A glutamate on a short loop between two strands marked this site on TrmB, a sugar-specific transcriptional regulator from Haloferacales. In the starting model, an antibody Fv gathered several heavy chain (HC) residues around it, while the light chain (LC) lay mostly against a nearby helix.

Target, possibly a single domain of the protein: MQQTVPTIEVPGELNSPAAKLVYLYLTTHDGASITDLQDGLEMKKISLYSILGTLSKRGFVRQDEERYHIAN

Starting Fv: VH: EVQLQQSGPELVKPGASVKISCKTSGYTSKSLSVYWVKQSLGKSLEWIGGNYSSKGDATYKQFFKGKATLTVDKSSSTAYMELRSLTSEDSAVYYCARWIYIDGRQSEFWGQGTSVTVSS VL: DIVMTQSQKFMSTSVGDRVSVTCKSSQNIVFVVAWYQQKPGQSPKALIYSADTRASGVPDHFTGSGSGTDFTLTISNVQSADLAEYFCQQKYDSPKTFGGGTKLEIK

The two are predicted to dock like this:
């Protein structure tokens, strides 16, 4: 079985593997809390907040209540 | 048009319980995520806890475990805080608040506050 | 619990001045801090989230800055309507604690 998802695009300007993982996770899920991201990606909270901050500043994600979403 | 309308002031005796309501309107989400804050006269804001999960589970500051019970009723879009075993130290204004994404930005909306006075 | 310290309880300023309210966290919280304005007799109003981003409808003379442990709310060209108490709050971890507040007085 082919597990390619060609319609999922990670912005090319995201050079960090960690940033790409966070973006991809949010693309494939209907929003995620910080806890969801910690559990799903096994990443430390401090790193996740740093990455989410950068992604938010660049317009790739938004936060609604306690959940982060892909912007647009 | 996002609004958080809290129940009215309470004047109660020591040892009693009070249940404050916070009815939300103007925004629909999968969960009713509301948090609560205590403000004693002339003092800072103190985070009590909140209902953050779609299941309605609550998270509390340790001091308020056993003092406060936070619940949500999704069918009426209303959050509740029950305070039990009241003492004069519980006299304060209590706020509900909600952090949401609206109009292309994050915004936070607060209820008008509910005054609780515990008389001797 | 993360402690948020606002070392200045009172500040006095004049209309047209520039004033900075500071807040220090007891640990690195990256930028996960919000600022609130509370006018006498009113509910708090969110001004800044994520350290430097203005909430919807907030005038641009309110500016947030800082990261890590040191955060600043700057009010440029102070107006008489800016008479209020200002609080920081960390949203990094539960309990999501507030600073002790800074009362801004306008002479």

Every verdict on binding here is a prediction drawn from a computed structure, and nothing was measured. Numbering is sequential along each chain, and residues without an HC or LC label, such as that glutamate, E65, belong to the target. Each mutant was made from the best design so far, called the parent sequence, and compared with it.

HC S33->D + LC K96->R was predicted to be helpful. The serine had rested against E65. Aspartate kept that contact and added a backbone hydrogen bond to E65 and a salt bridge to R67, which may have outweighed placing two acids close together. At LC 96, arginine preserved the lysine's salt bridge to E66. Both mutations were carried forward.

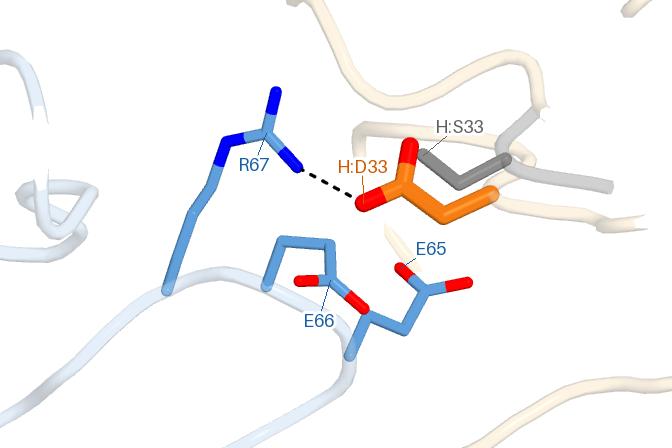
HC S33->D beside target E65, E66 and R67, with the old side chain gray, the new one orange and target residues blue. Here and below, any dashes link polar atoms that lie close in one sampled model; only those that persist from model to model count as bonds in the text.

HC D33->N + LC D93->W gave a poorer predicted binder. The two aspartates had paired with R67 and K45, respectively, and neutral replacements could not form those salt bridges. The Fv settled differently, with the asparagine hydrogen bonding to the target's H29 and the tryptophan lying against I70.

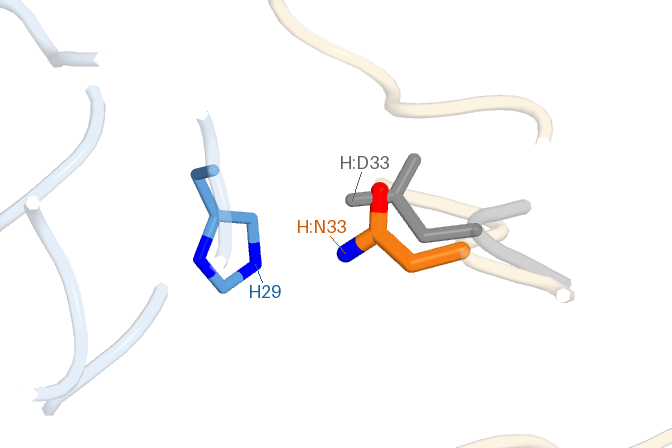
HC D33->N near target H29, with the old binder laid onto the new pose.

HC L32->I + LC R96->S was expected to reduce affinity sharply. The leucine had only grazed E65, whereas the arginine had formed a salt bridge with E66. Losing that positive charge was a plausible cause, but the mutant could not be placed reliably on the target.

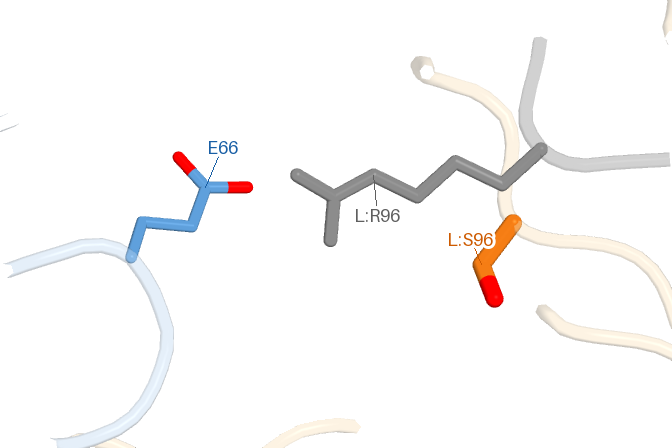
LC R96->S with target E66.

HC D33->E + LC V32->Y was predicted to be very harmful. The longer acid stayed near E65 and reached E66, but no longer paired with R67. Tyrosine kept the valine's packing against Y49 and added hydrogen bonds to the backbone of Y49 and G53. These additions apparently could not offset the lost salt bridge or the extra bulk beside the helix.

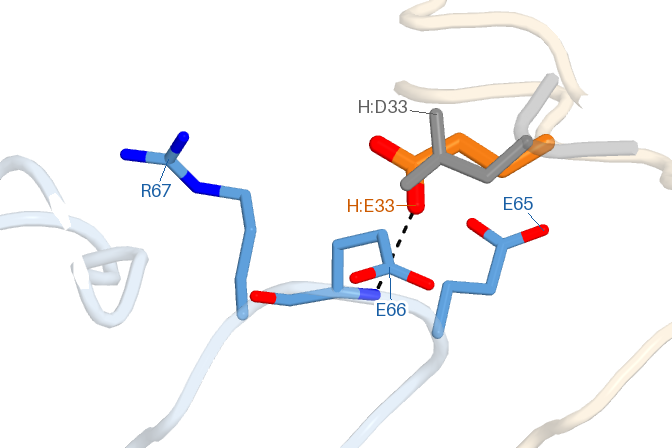
HC D33->E among target E65, E66 and R67.

With HC S29->N + LC D93->G, the Fv became a much poorer predicted binder. The serine had hydrogen bonded to E65, and the aspartate had paired with K45. No dependable complex emerged, possibly because glycine left K45 without its charged partner and loosened the LC loop.

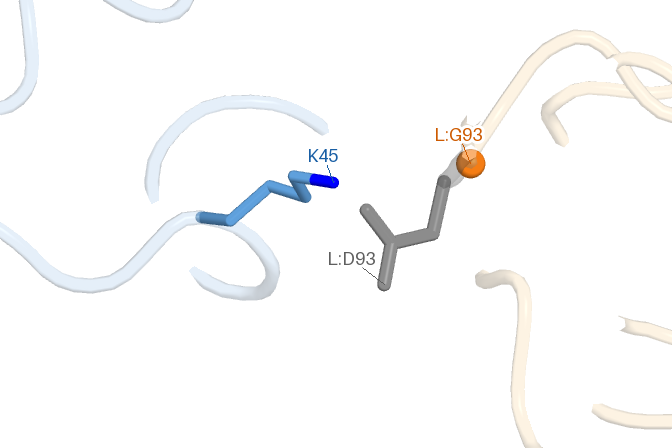
LC D93->G with target K45.

A large reduction in affinity was expected from HC I100->L + LC R96->N. Leucine lay against E65 as isoleucine had, but asparagine gave up the arginine's salt bridge to E66 and found no lasting contact. This again suggested that the acidic loop favored a positive charge at LC 96.

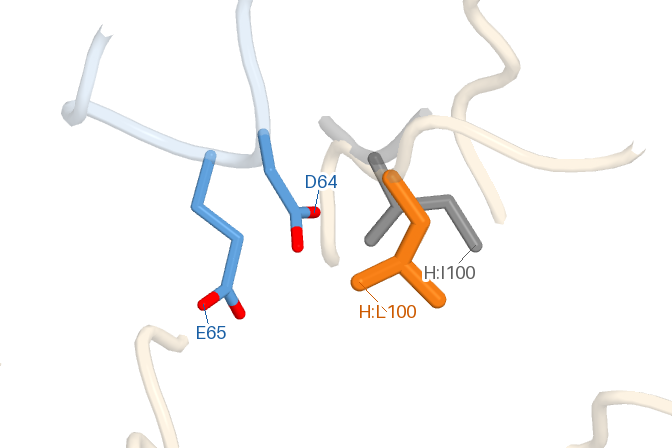
HC I100->L beside target D64 and E65.

HC Y101->W + LC F31->H was expected to enhance affinity. The tyrosine had lain along R62, Q63 and D64, with a backbone hydrogen bond to D64, while tryptophan packed only against R62. Histidine lost the phenylalanine's contacts with S50 and G53, although LC Y92 gained a backbone hydrogen bond to Y49. The contacts did not readily explain the improvement. This mutant became the parent sequence.

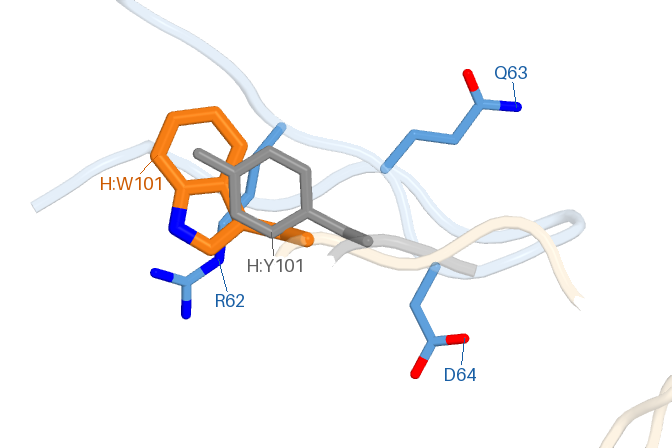
HC Y101->W along target R62, Q63 and D64.

HC Y35->S + LC Y92->F was predicted to be harmless but brought no clear gain, so it was not kept. Neither residue at HC 35 made a lasting contact. Phenylalanine retained the packing against K45 and Y49 and added I46, while the backbone hydrogen bond to Y49 and the contact between LC N28 and I46 disappeared. The ring at LC 92 seemed to matter more than its hydroxyl.

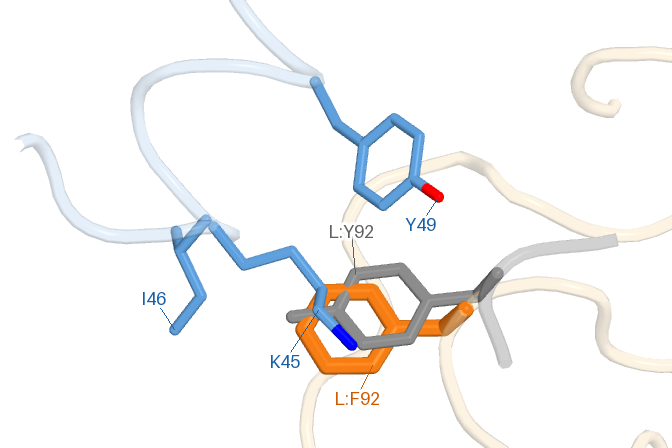
LC Y92->F against target K45, I46 and Y49.

HC S31->R + LC D93->I made a far poorer predicted binder, with no trustworthy placement on the target. The serine had had no steady contact to lose, whereas isoleucine removed the charge that paired with K45. That loss was a likely cause, though the bulky new arginine could also have interfered.

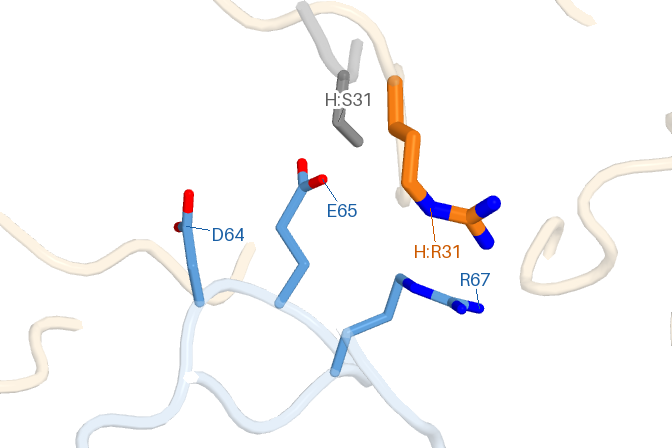
HC S31->R with target D64, E65 and R67.

HC R98->E + LC V32->I was predicted to be strongly harmful. The arginine had only brushed E65 in the parent sequence, and glutamate made no stable contact. Isoleucine met Y49 just as valine had. With so little change in contacts, one plausible explanation was longer-range repulsion between the new acid and the target's D64 and E65.

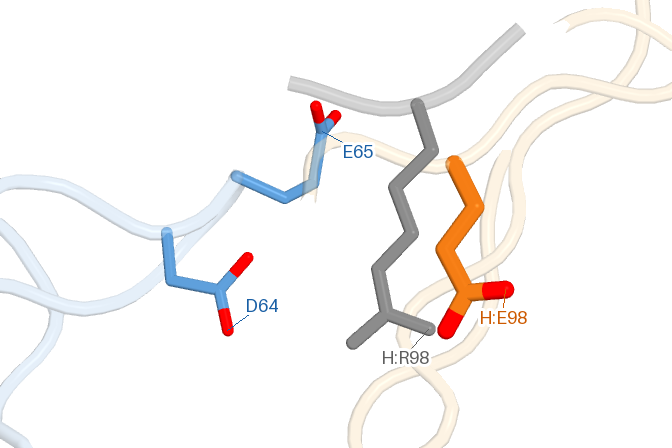
HC R98->E near target D64 and E65.

For HC D33->N + LC D52->I, the expectation was greatly reduced affinity. HC D33 had by now been packing against E65 without its earlier salt bridge, while LC D52 had paired with K57. Offering that lysine a hydrophobic neighbor may have been costly, but the modeled complex was too uncertain to show new contacts.

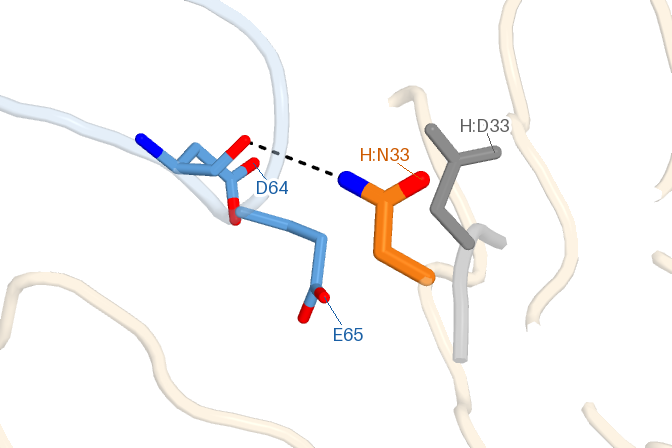
HC D33->N with target D64 and E65.

HC W101->Y + LC Y92->F left predicted affinity about the same, and the parent sequence stood. Tyrosine recovered its contacts along R62, Q63 and D64, and phenylalanine behaved as before. Either aromatic residue therefore seemed acceptable at HC 101, a reason not to credit the earlier gain to tryptophan alone.

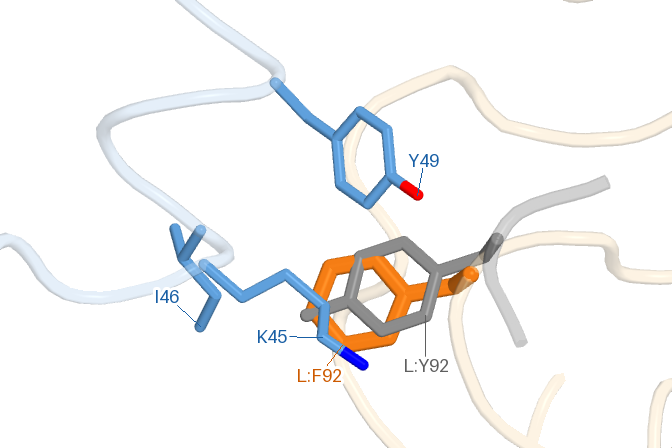
LC Y92->F beside target K45, I46 and Y49.

HC S29->N + HC Y52->R yielded a better predicted binder and was adopted. Asparagine lost the serine's faint contact with D64. Arginine packed against E66 as tyrosine had, bringing a positive charge that probably suited the acidic loop. Nearby, HC S54 gained packing and a hydrogen bond with R67, HC Y35 took over from HC D33 against E65, and LC R96 switched its salt bridge from E66 to E65. The same asparagine had earlier accompanied LC D93->G, so its acceptance here pointed toward the glycine as the cause of that setback.

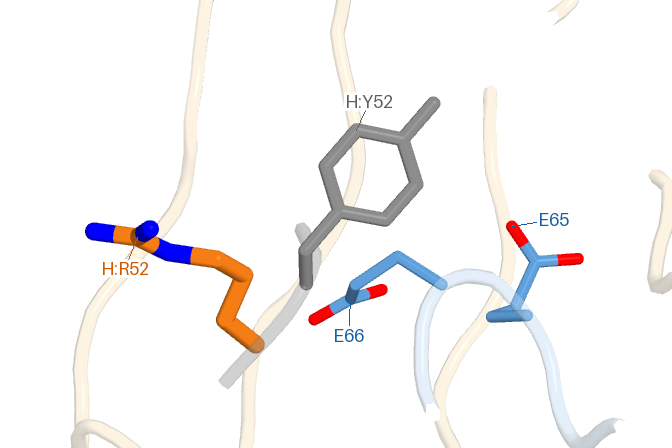
HC Y52->R beside target E65 and E66.

HC S54->D + HC W99->F was predicted to be roughly neutral and was not retained. Aspartate exchanged the serine's hydrogen bond to R67 for a salt bridge, and HC S31 gained hydrogen bonds to D64 and R67. Phenylalanine lost the tryptophan's hydrogen bond to Q63 but kept the packing there and the backbone bonds with E65. The gains and the loss may have canceled.

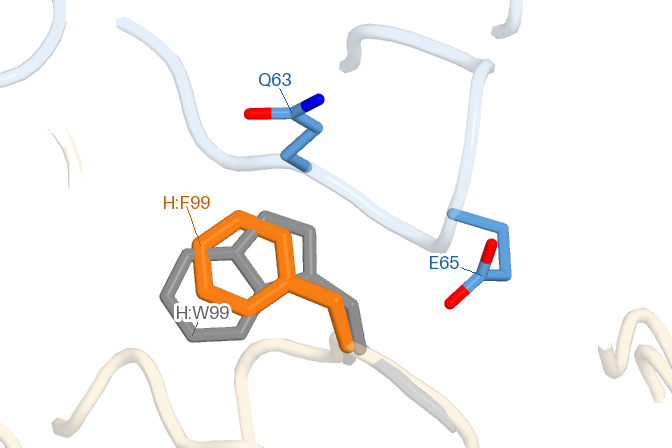
HC W99->F with target Q63 and E65.

HC R52->F + LC R96->K was expected to reduce affinity. Phenylalanine still lay against E66 and added a backbone hydrogen bond to R67, while lysine paired with E66 instead of E65. HC D33 regained its salt bridge to R67, but HC K55 lost one to D36, HC S54 stopped packing against R67, and HC W101 lost its backbone pairing with Q63. Those losses, along with the removal of a positive charge, may have tipped the balance.

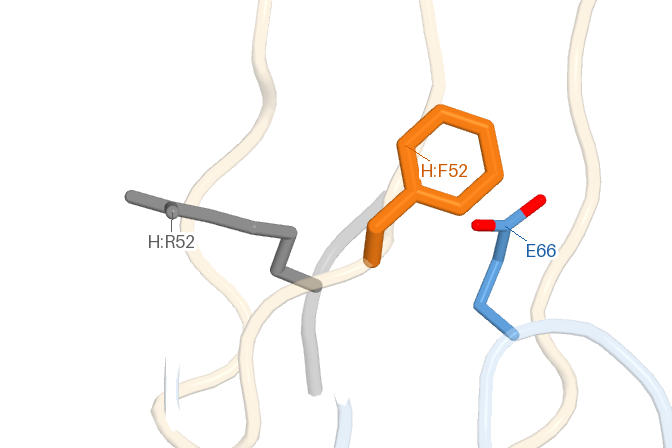
HC R52->F near target E66, with the old binder laid onto the new pose.

The best design overall carried HC S29->N + HC S33->D + HC Y52->R + HC Y101->W + LC F31->H + LC K96->R. It was a far better predicted binder than the starting Fv, and its interface was modeled with confidence.

Final Fv: VH: EVQLQQSGPELVKPGASVKISCKTSGYTNKSLDVYWVKQSLGKSLEWIGGNRSSKGDATYKQFFKGKATLTVDKSSSTAYMELRSLTSEDSAVYYCARWIWIDGRQSEFWGQGTSVTVSS VL: DIVMTQSQKFMSTSVGDRVSVTCKSSQNIVHVVAWYQQKPGQSPKALIYSADTRASGVPDHFTGSGSGTDFTLTISNVQSADLAEYFCQQKYDSPRTFGGGTKLEIK

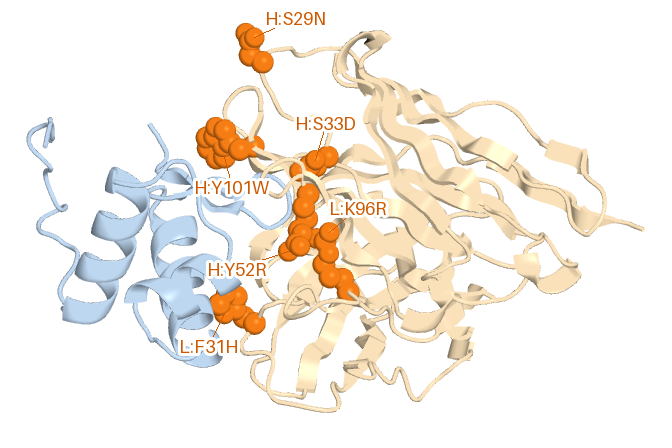
The whole final complex, with the target pale blue, the binder pale orange and side chains that differ from the start as orange spheres.

Against this target, the predictions favored positive charge around the acidic stretch from D64 to E66, supplied by arginines at HC 52, HC 98 and LC 96. They also favored aspartates at LC 93 and LC 52, opposite K45 and K57. Aromatic residues at HC 99 and HC 101 packed against Q63 and R62 and made backbone hydrogen bonds, with some freedom in the choice of ring. Serine or aspartate at HC 54 suited R67, and tyrosine or phenylalanine at LC 92 suited the helix around Y49.

The changes to avoid, each inferred from paired mutations, were neutralizing or reversing those charges, replacing aspartate at HC 33 with asparagine or glutamate, and possibly enlarging valine at LC 32. Overall, the predictions rewarded keeping complementary charges more consistently than adding contacts.